A lone phenylalanine, the only one in the target chain, marks one end of the binding site on this Arc family DNA-binding protein from Morganellaceae. From there, a largely nonpolar helical face runs toward a group of acidic residues, with a proline-containing loop alongside. The binder is a 66-residue minibinder that meets the site with two helices. All structures here are computed, and every effect on binding comes from a calculation rather than a measurement.

Target sequence: MAKKDVQLNIRMTQELKDRIEKSAKINNRTINAEAITLIEIALSGVAIPQNLVPDDLITQGIIDEEDRETLNNMLSELIQDQVSKFTEKAVDSLHKSIKTLSDNKTKL

Starting binder: NNSPNSPGARARRRRLILDIFDFLRDEFEEPFAEFEAAGATPREVAEYLVSLTRILLRPVRRALSQ

Co-folded model of the target and the binder:
């Protein structure tokens, strides 16, 4: 029965590892923390819609379709980044609580 | 110049896109304490930020449609 921190060994391509490392550096996290954050987001079922920018901006001639696609991509990444930051804080808090409980149980 | 592909038009649209991005980035930083206090899940945070994005982009349309 898993009741605290567990270890999962994952084999991956060097390319994927490099992408995780780059993301971790950008987010100022360890590789492990970044991987956990990304997995938690994927398992949460969070879907960021691809149509964030109203079609009205295109029909009014303010931006073109390429601009809308660019802005949608930028905003989707921004939302994902904010969710990741929130998830990271929640994961860190949970890890500290589990470690504290485990340490207290070993004091007998 | 009103050509959609002119260098001036592309520069203006790029600046608009960056201004919109910066505005929303600043707006997204304010609600974290509220998310924590409410016990929000990552899905709830995402849904709120999507809704906020759509709401905040409405003034851009209205201002330009006047």
């Amino acid at each position: 029965m898993a009741k605290k921190d567990v270890q999962l060994n994952i084999r991956m391509t060097q390319e994927l590892k490099d992408r995780i490392e780059k993301s971790a550096k950008i987010n100022n996290r360890t590789i492990n923390a970044e991987a956990i954050t990304l997995i938690e987001i994927a398992l949460s079922g969070v879907a960021i819609p691809q149509n964030l920018v109203p079609d009205d901006l295109i029909t009014q001639g303010i931006i073109d379709e390429e601009d809308r696609e660019t802005l949608n991509n930028m905003l989707s990444e921004l939302i994902q980044d904010q969710v990741s930051k929130f998830t990271e804080k929640a994961v860190d808090s949970l890890h500290k609580s589990i470690k504290t409980l485990s340490d207290n149980k070993t004091k007998l | 110049n009103n050509s959609p592909n002119s260098p001036g038009a592309r520069a203006r649209r790029r600046r608009l896109i960056l201004d919109i991005f910066d505005f929303l980035r600043d707006e997204f930083e304010e609600p974290f304490a509220e998310f924590e206090a409410a016990g929000a899940t990552p899905r709830e945070v995402a849904e709120y930020l999507v809704s906020l994005t759509r709401i905040l982009l409405r003034p851009v349309r209205r201002a330009l449609s006047q």

At the start, binder helix 1 lays I17, I20, F21, L24 and F28 along the target helix that carries L71, M74, L75, L78 and I79, while binder R13 pairs with target D64 and D67. Helix 2 runs from target F86 past the loop at P49 to P54 and on to D56. Each design below is made from the running best, initially the starting binder, and compared with it.

## Design 1: R61→A

R61→A makes the binder far more likely to bind, by the model, and gives a new running best. The arginine, late in helix 2, forms a salt bridge with target D56, whereas alanine rests against target L57. Binder R58 now lies against D56, binder L57 reaches target L75 and binder R43 meets target V46, although binder V50 leaves target L52. The small side chain probably lets the helix settle more favorably.

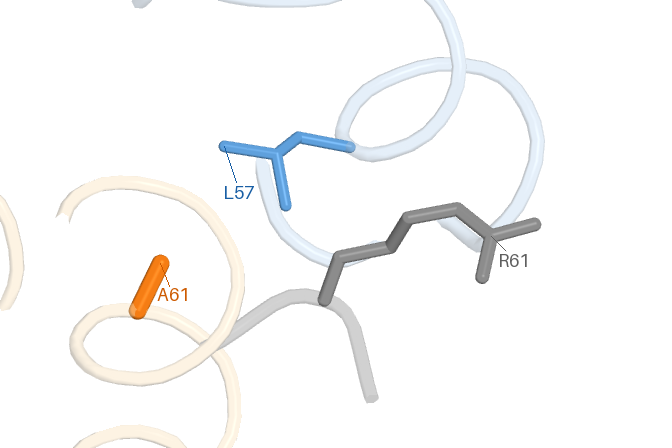
R61→A beside target L57, with the old binder laid onto the new pose; in close-ups the old side chain is gray, the new one orange and target residues blue. Throughout, dashed lines are the polar contacts of just the one model drawn; the text follows the consensus of the predictions, so the two can differ.

## Design 2: R25→W

With R25→W, the model finds binding less likely, and the mutation is dropped. Either side chain at this helix 1 position contacts target L78, so the large ring adds no partner. Elsewhere, binder R13 loses target I63 and binder R43 loses target V46, which suggests that the bulk shifts the fit.

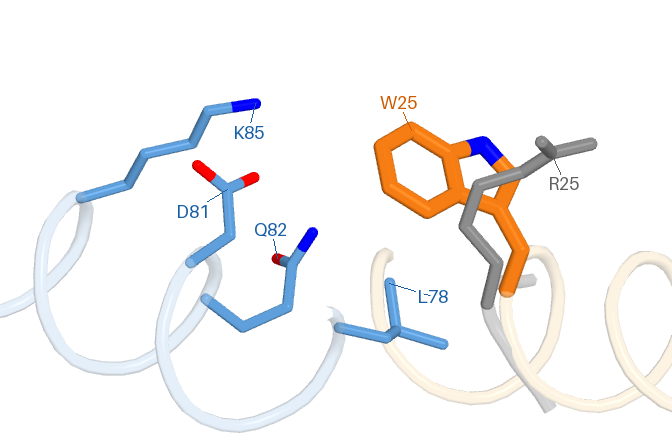
R25→W with target L78, D81, Q82 and K85.

## Design 3: L49→P

The L49→P design is far less likely to bind, by the model, and is set aside. In the running best, this helix 2 leucine lies against target I79; with proline, the binder cannot be placed reliably. Proline lacks the backbone NH needed for helical hydrogen bonding, so it may distort the helix as well as remove a hydrophobic contact.

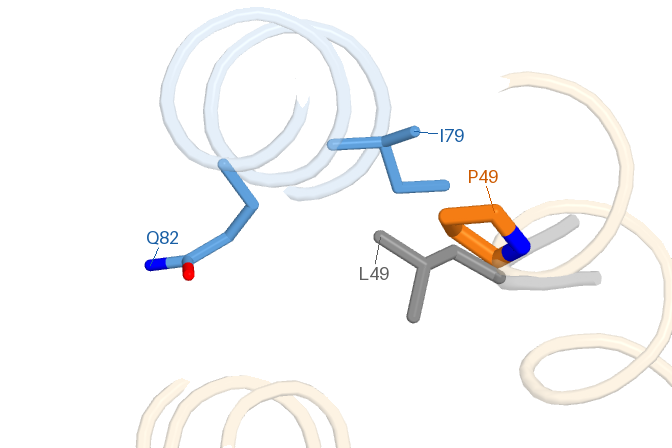
L49→P laid onto the earlier design's pose, with target I79 and Q82.

## Design 4: R10→I

R10→I leaves the modelled likelihood of binding about the same, and arginine stays. Early in helix 1, R10 forms a salt bridge with target E66, while isoleucine finds no lasting partner. This ion pair seems to contribute little, as is common where water competes for charges at an interface's edge.

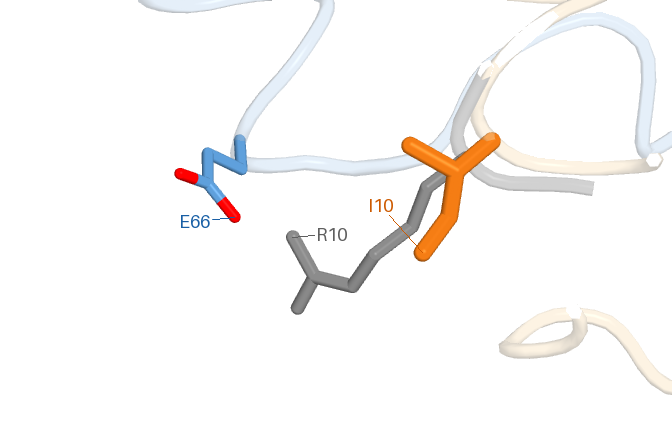
R10→I with target E66.

## Design 5: V50→L + L57→V

Together, V50→L + L57→V make predicted binding less likely, and neither is kept. On helix 2, the larger L50 retains target P49 and I79 and adds V46 and I48. The shorter V57 holds target V53 and P54 but no longer reaches L75. Among other shifts, binder R54 loses its hydrogen bond to target N51. Lost reach at 57 or crowding at 50 could be responsible; the pair does not separate them.

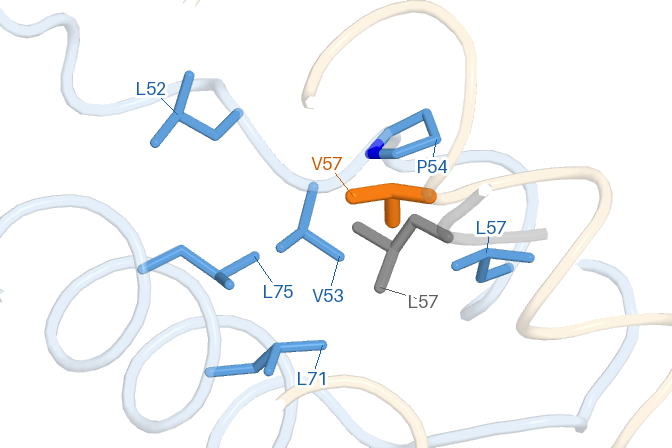
Binder L57→V with target L52, V53, P54, L57, L71 and L75.

## Design 6: R58→K

By the model, the binder is about as likely to bind with R58→K as without it, so the running best stands. Lysine preserves the salt bridge from helix 2 to target D56 but gives up contact with target P54, and binder R62 loses its own bridge to D56. Either positive side chain appears adequate beside this aspartate.

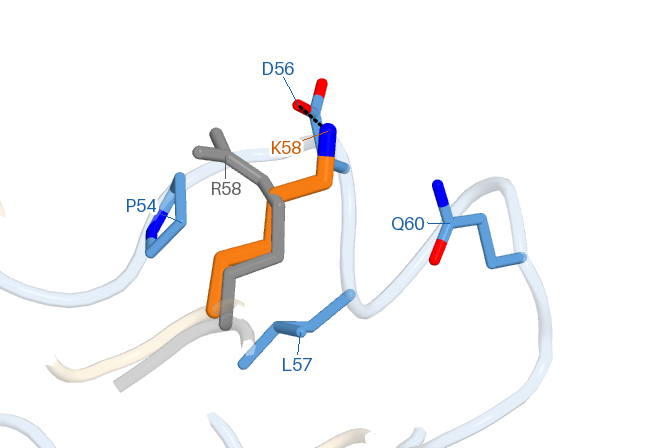
R58→K with target P54, D56, L57 and Q60.

## Design 7: L18→V

L18→V has no clear effect on predicted binding and is not carried forward. The helix 1 leucine only grazes target M74, and valine makes no consistent contact with the target. There is apparently little to lose by shortening a side chain so peripheral.

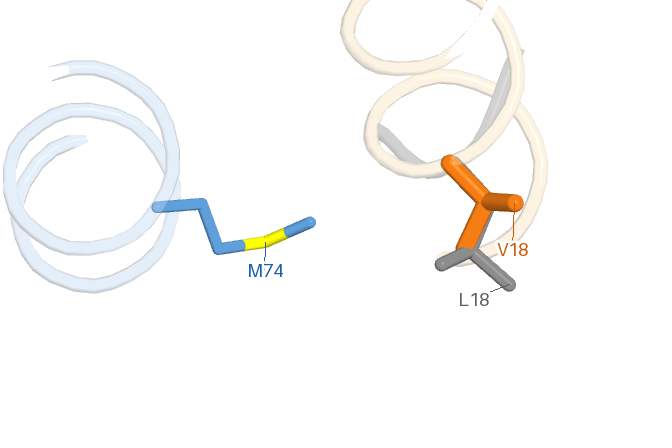
L18→V with target M74.

## Design 8: A40→M

The computed chance of binding is essentially unchanged by A40→M, and alanine remains. Position 40 lies in the loop between the binder's helices, at the fringe of target F86. Methionine can pack well against aromatic rings, but here it brushes the ring as lightly as alanine does.

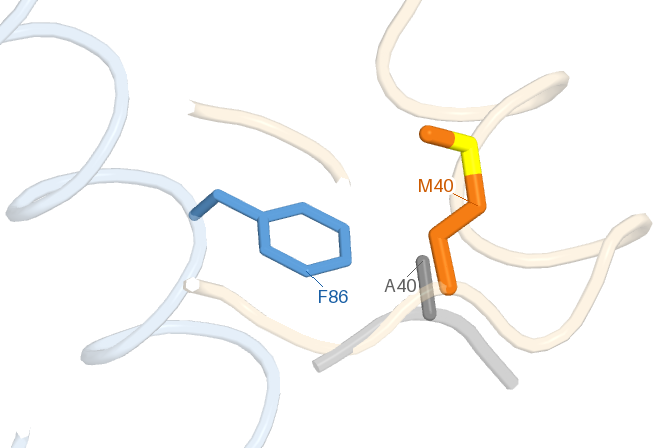
A40→M with target F86.

## Design 9: R10→K + F28→L

The design with R10→K + F28→L is about as likely to bind as the running best, by the model, and does not replace it. Both mutations lie in helix 1. Lysine keeps the charge but not the salt bridge to target E66. F28 sits against target L78, I79 and Q82, whereas leucine only skims L78 and I79. The thinner contacts do not explain why the prediction holds level.

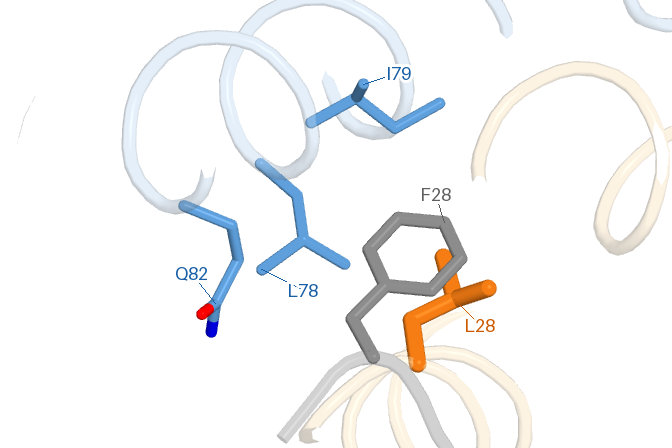
F28→L with target L78, I79 and Q82.

## Design 10: F32→H + L49→K

Binding becomes less likely in the model with F32→H + L49→K, and both are discarded. On helix 1, histidine keeps target F86 and trades K85 for Q82. On helix 2, lysine keeps target I79 and adds Q82. Since contact persists, the cost may be chemical: a charge arrives beside an isoleucine and a polar ring beside a phenylalanine. Neither mutation can be blamed individually.

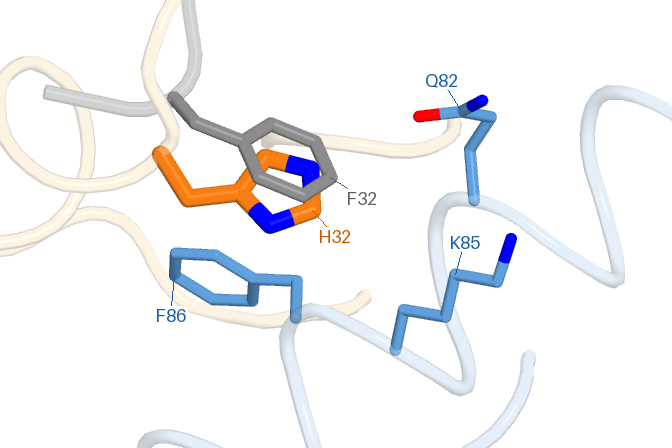
F32→H with target Q82, K85 and F86.

## Design 11: F21→M

F21→M is more likely to bind, by the model, and this design becomes the running best, with A61 retained. In the middle of helix 1, phenylalanine contacts target M74 and L78; methionine keeps both and extends to L71 and L75. Binder T53 also gains target L75, while binder L24 and L57 lose it and binder I17 loses target L71. A flexible, unbranched chain plausibly follows this aliphatic surface better than a rigid ring.

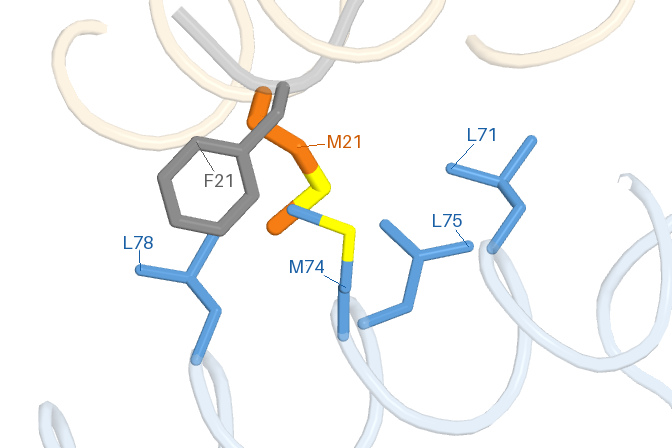
F21→M with target L71, M74, L75 and L78.

## Design 12: T53→D

The model rates T53→D far less likely to bind, so threonine stays. This helix 2 residue rests on target L75, and the aspartate variant yields no dependable arrangement of the complex. A likely cause is the cost of stripping water from a carboxylate to place it against a leucine.

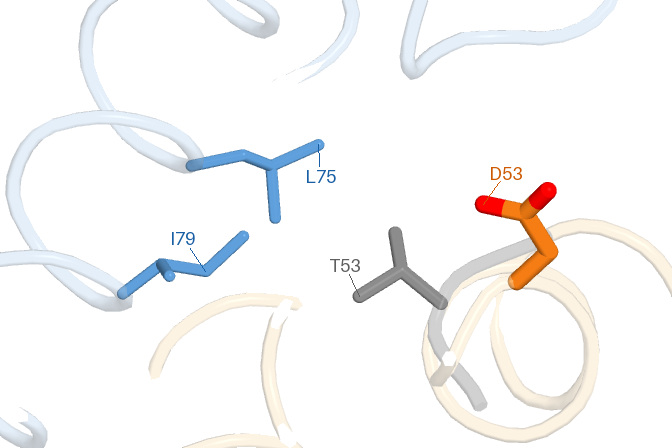
T53→D with target L75 and I79.

## Design 13: R62→K

After R62→K, predicted binding is about as likely as before, and the running best is unchanged. Near the end of helix 2, lysine reproduces arginine's salt bridge to target D56 and hydrogen bond to target Q60. It also touches target I62, without evident benefit. A long, positive hydrogen-bond donor of either kind seems to serve.

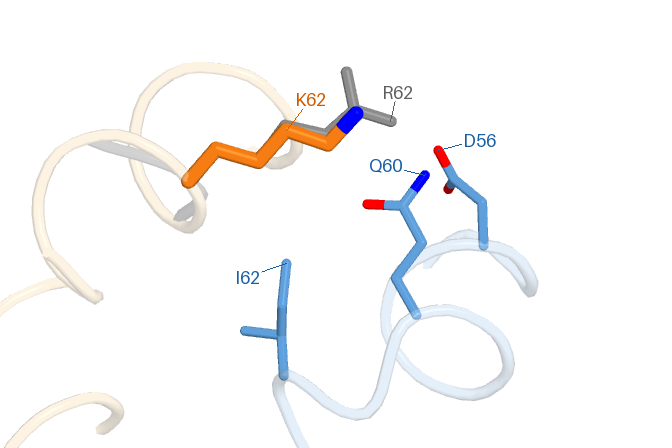
R62→K with target D56, Q60 and I62.

## Design 14: F28→W

F28→W leaves the binder far less likely to bind, by the model, and is not retained. Tryptophan still meets target L78 and I79 but loses Q82, while binder L57 gains target L71. These modest changes do not account for so large a drop. Because the smaller leucine is tolerated in design 9, a size limit at this helix 1 position is a reasonable inference.

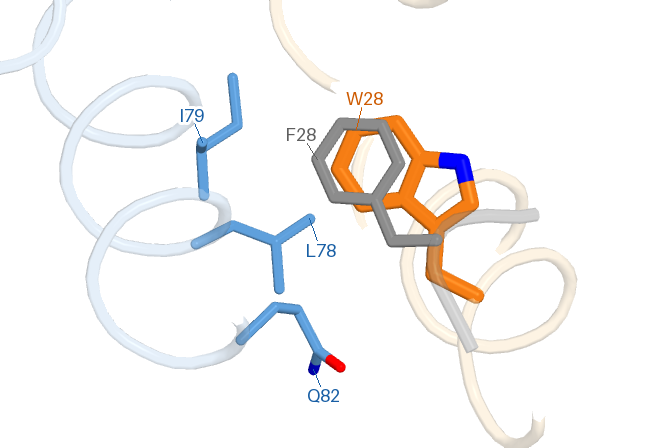
F28→W with target L78, I79 and Q82.

## Design 15: R54→P

With R54→P the design is less likely to bind, according to the model, and arginine is kept. The hydrogen bond to target N51 gives way to contact between the new proline and target P54. Despite gains that include a salt bridge from binder E29 to target K85, binder R13 and I20 lose target I63 and L71, respectively. Both the missing hydrogen bond and strain from proline within helix 2 may contribute.

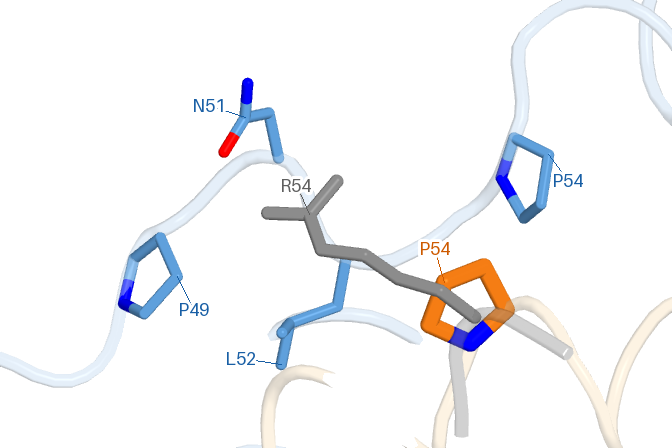
Binder R54→P with target P49, N51, L52 and P54.

## Design 16: F32→V + V45→L

The pair F32→V + V45→L makes binding more likely, by the model, and joins M21 and A61 in the running best. On helix 1, F32 lies against target Q82, K85 and F86, while valine only brushes Q82 and F86. On helix 2, L45 keeps target F86 and adds V83. Binder P42 also meets F86 and binder L57 regains target L75, though binder F28 loses target Q82. Moving bulk between the helices may seat F86 better, but neither mutation is tested alone.

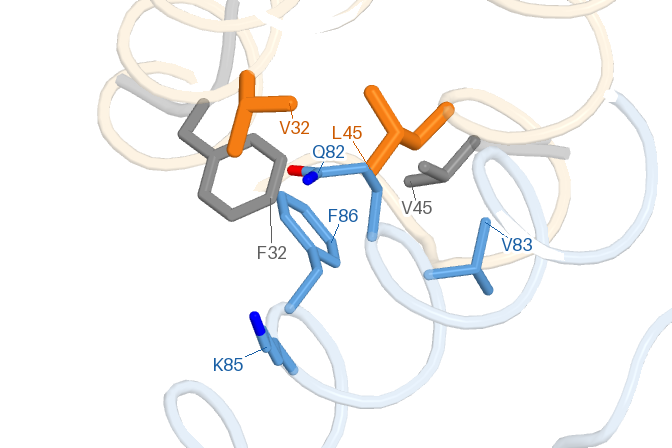
F32→V + V45→L with target Q82, V83, K85 and F86.

## Design 17: L18→Y

L18→Y makes no appreciable difference to the modelled likelihood of binding and is left out. Tyrosine turns a glancing contact with target M74 into a fuller one. As valine is also neutral here, this helix 1 position seems to have little influence.

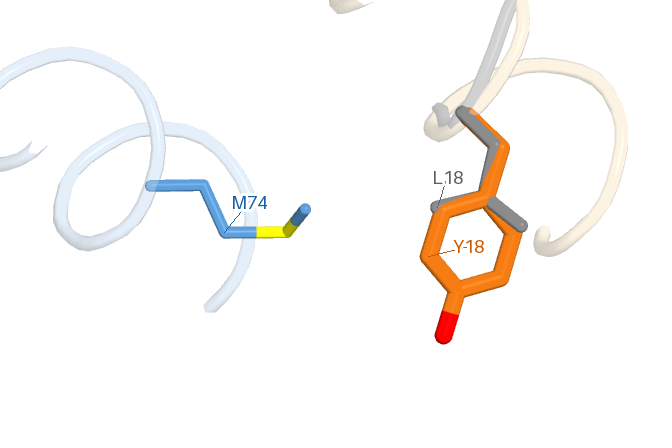
L18→Y with target M74.

## Design 18: F35→L

The model puts F35→L about level with the running best in likelihood of binding, and phenylalanine stays. Late in helix 1, the ring rests against target F86, which leucine scarcely reaches, and binder L57 loses target L75. An aromatic partner at 35 appears dispensable, perhaps because binder P42 and L45 also cover F86.

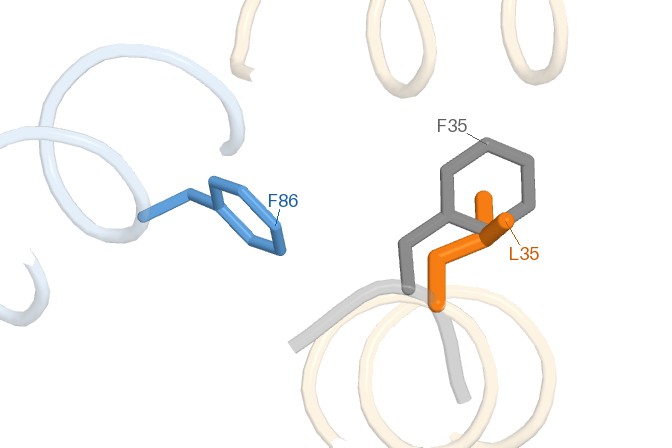
F35→L with target F86.

## The resulting binder and the site's preferences

Design 16 is the best overall. It carries F21→M + F32→V + V45→L + R61→A and is far more likely to bind than the start, by the model, with a confidently predicted interface.

Final binder: NNSPNSPGARARRRRLILDIMDFLRDEFEEPVAEFEAAGATPRELAEYLVSLTRILLRPVARALSQ

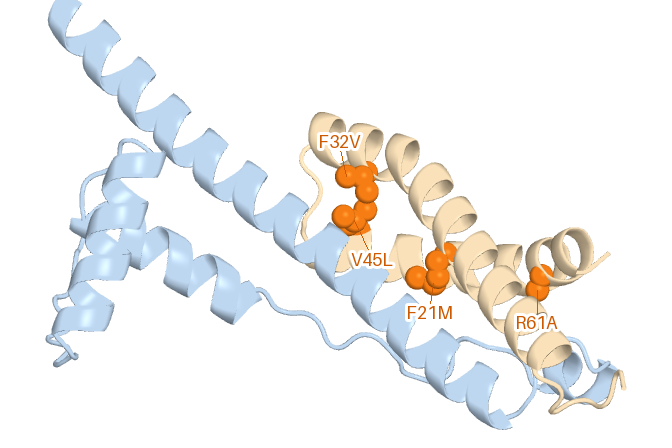
The final complex, with the target pale blue, the binder pale orange and side chains that differ from the start as orange spheres.

The predictions favor a nonpolar core against the target helix from L71 to I79, supplied by binder I17, I20, M21, F28, L49, T53 and L57. Flexible methionine is preferred to phenylalanine at 21, and phenylalanine or leucine suits 28. Around target V83 and F86, the favored combination is valine at binder position 32 with leucine at 45. At 61, facing target L57, small alanine fares far better than arginine.

Polar contacts border this core: binder R13 with target D64 and D67, binder R54 with target N51, and arginine or lysine at 58 and 62 with target D56. Binder positions 10, 18, 35 and 40 tolerate the substitutions tried. The predictions disfavor tryptophan at 25 and especially 28, proline at 49 or 54 in helix 2, and aspartate at 53. They also disfavor the pairs V50→L + L57→V and F32→H + L49→K. Overall, they favor intact helices, nonpolar side chains sized to fit the core, and charges kept at the rim.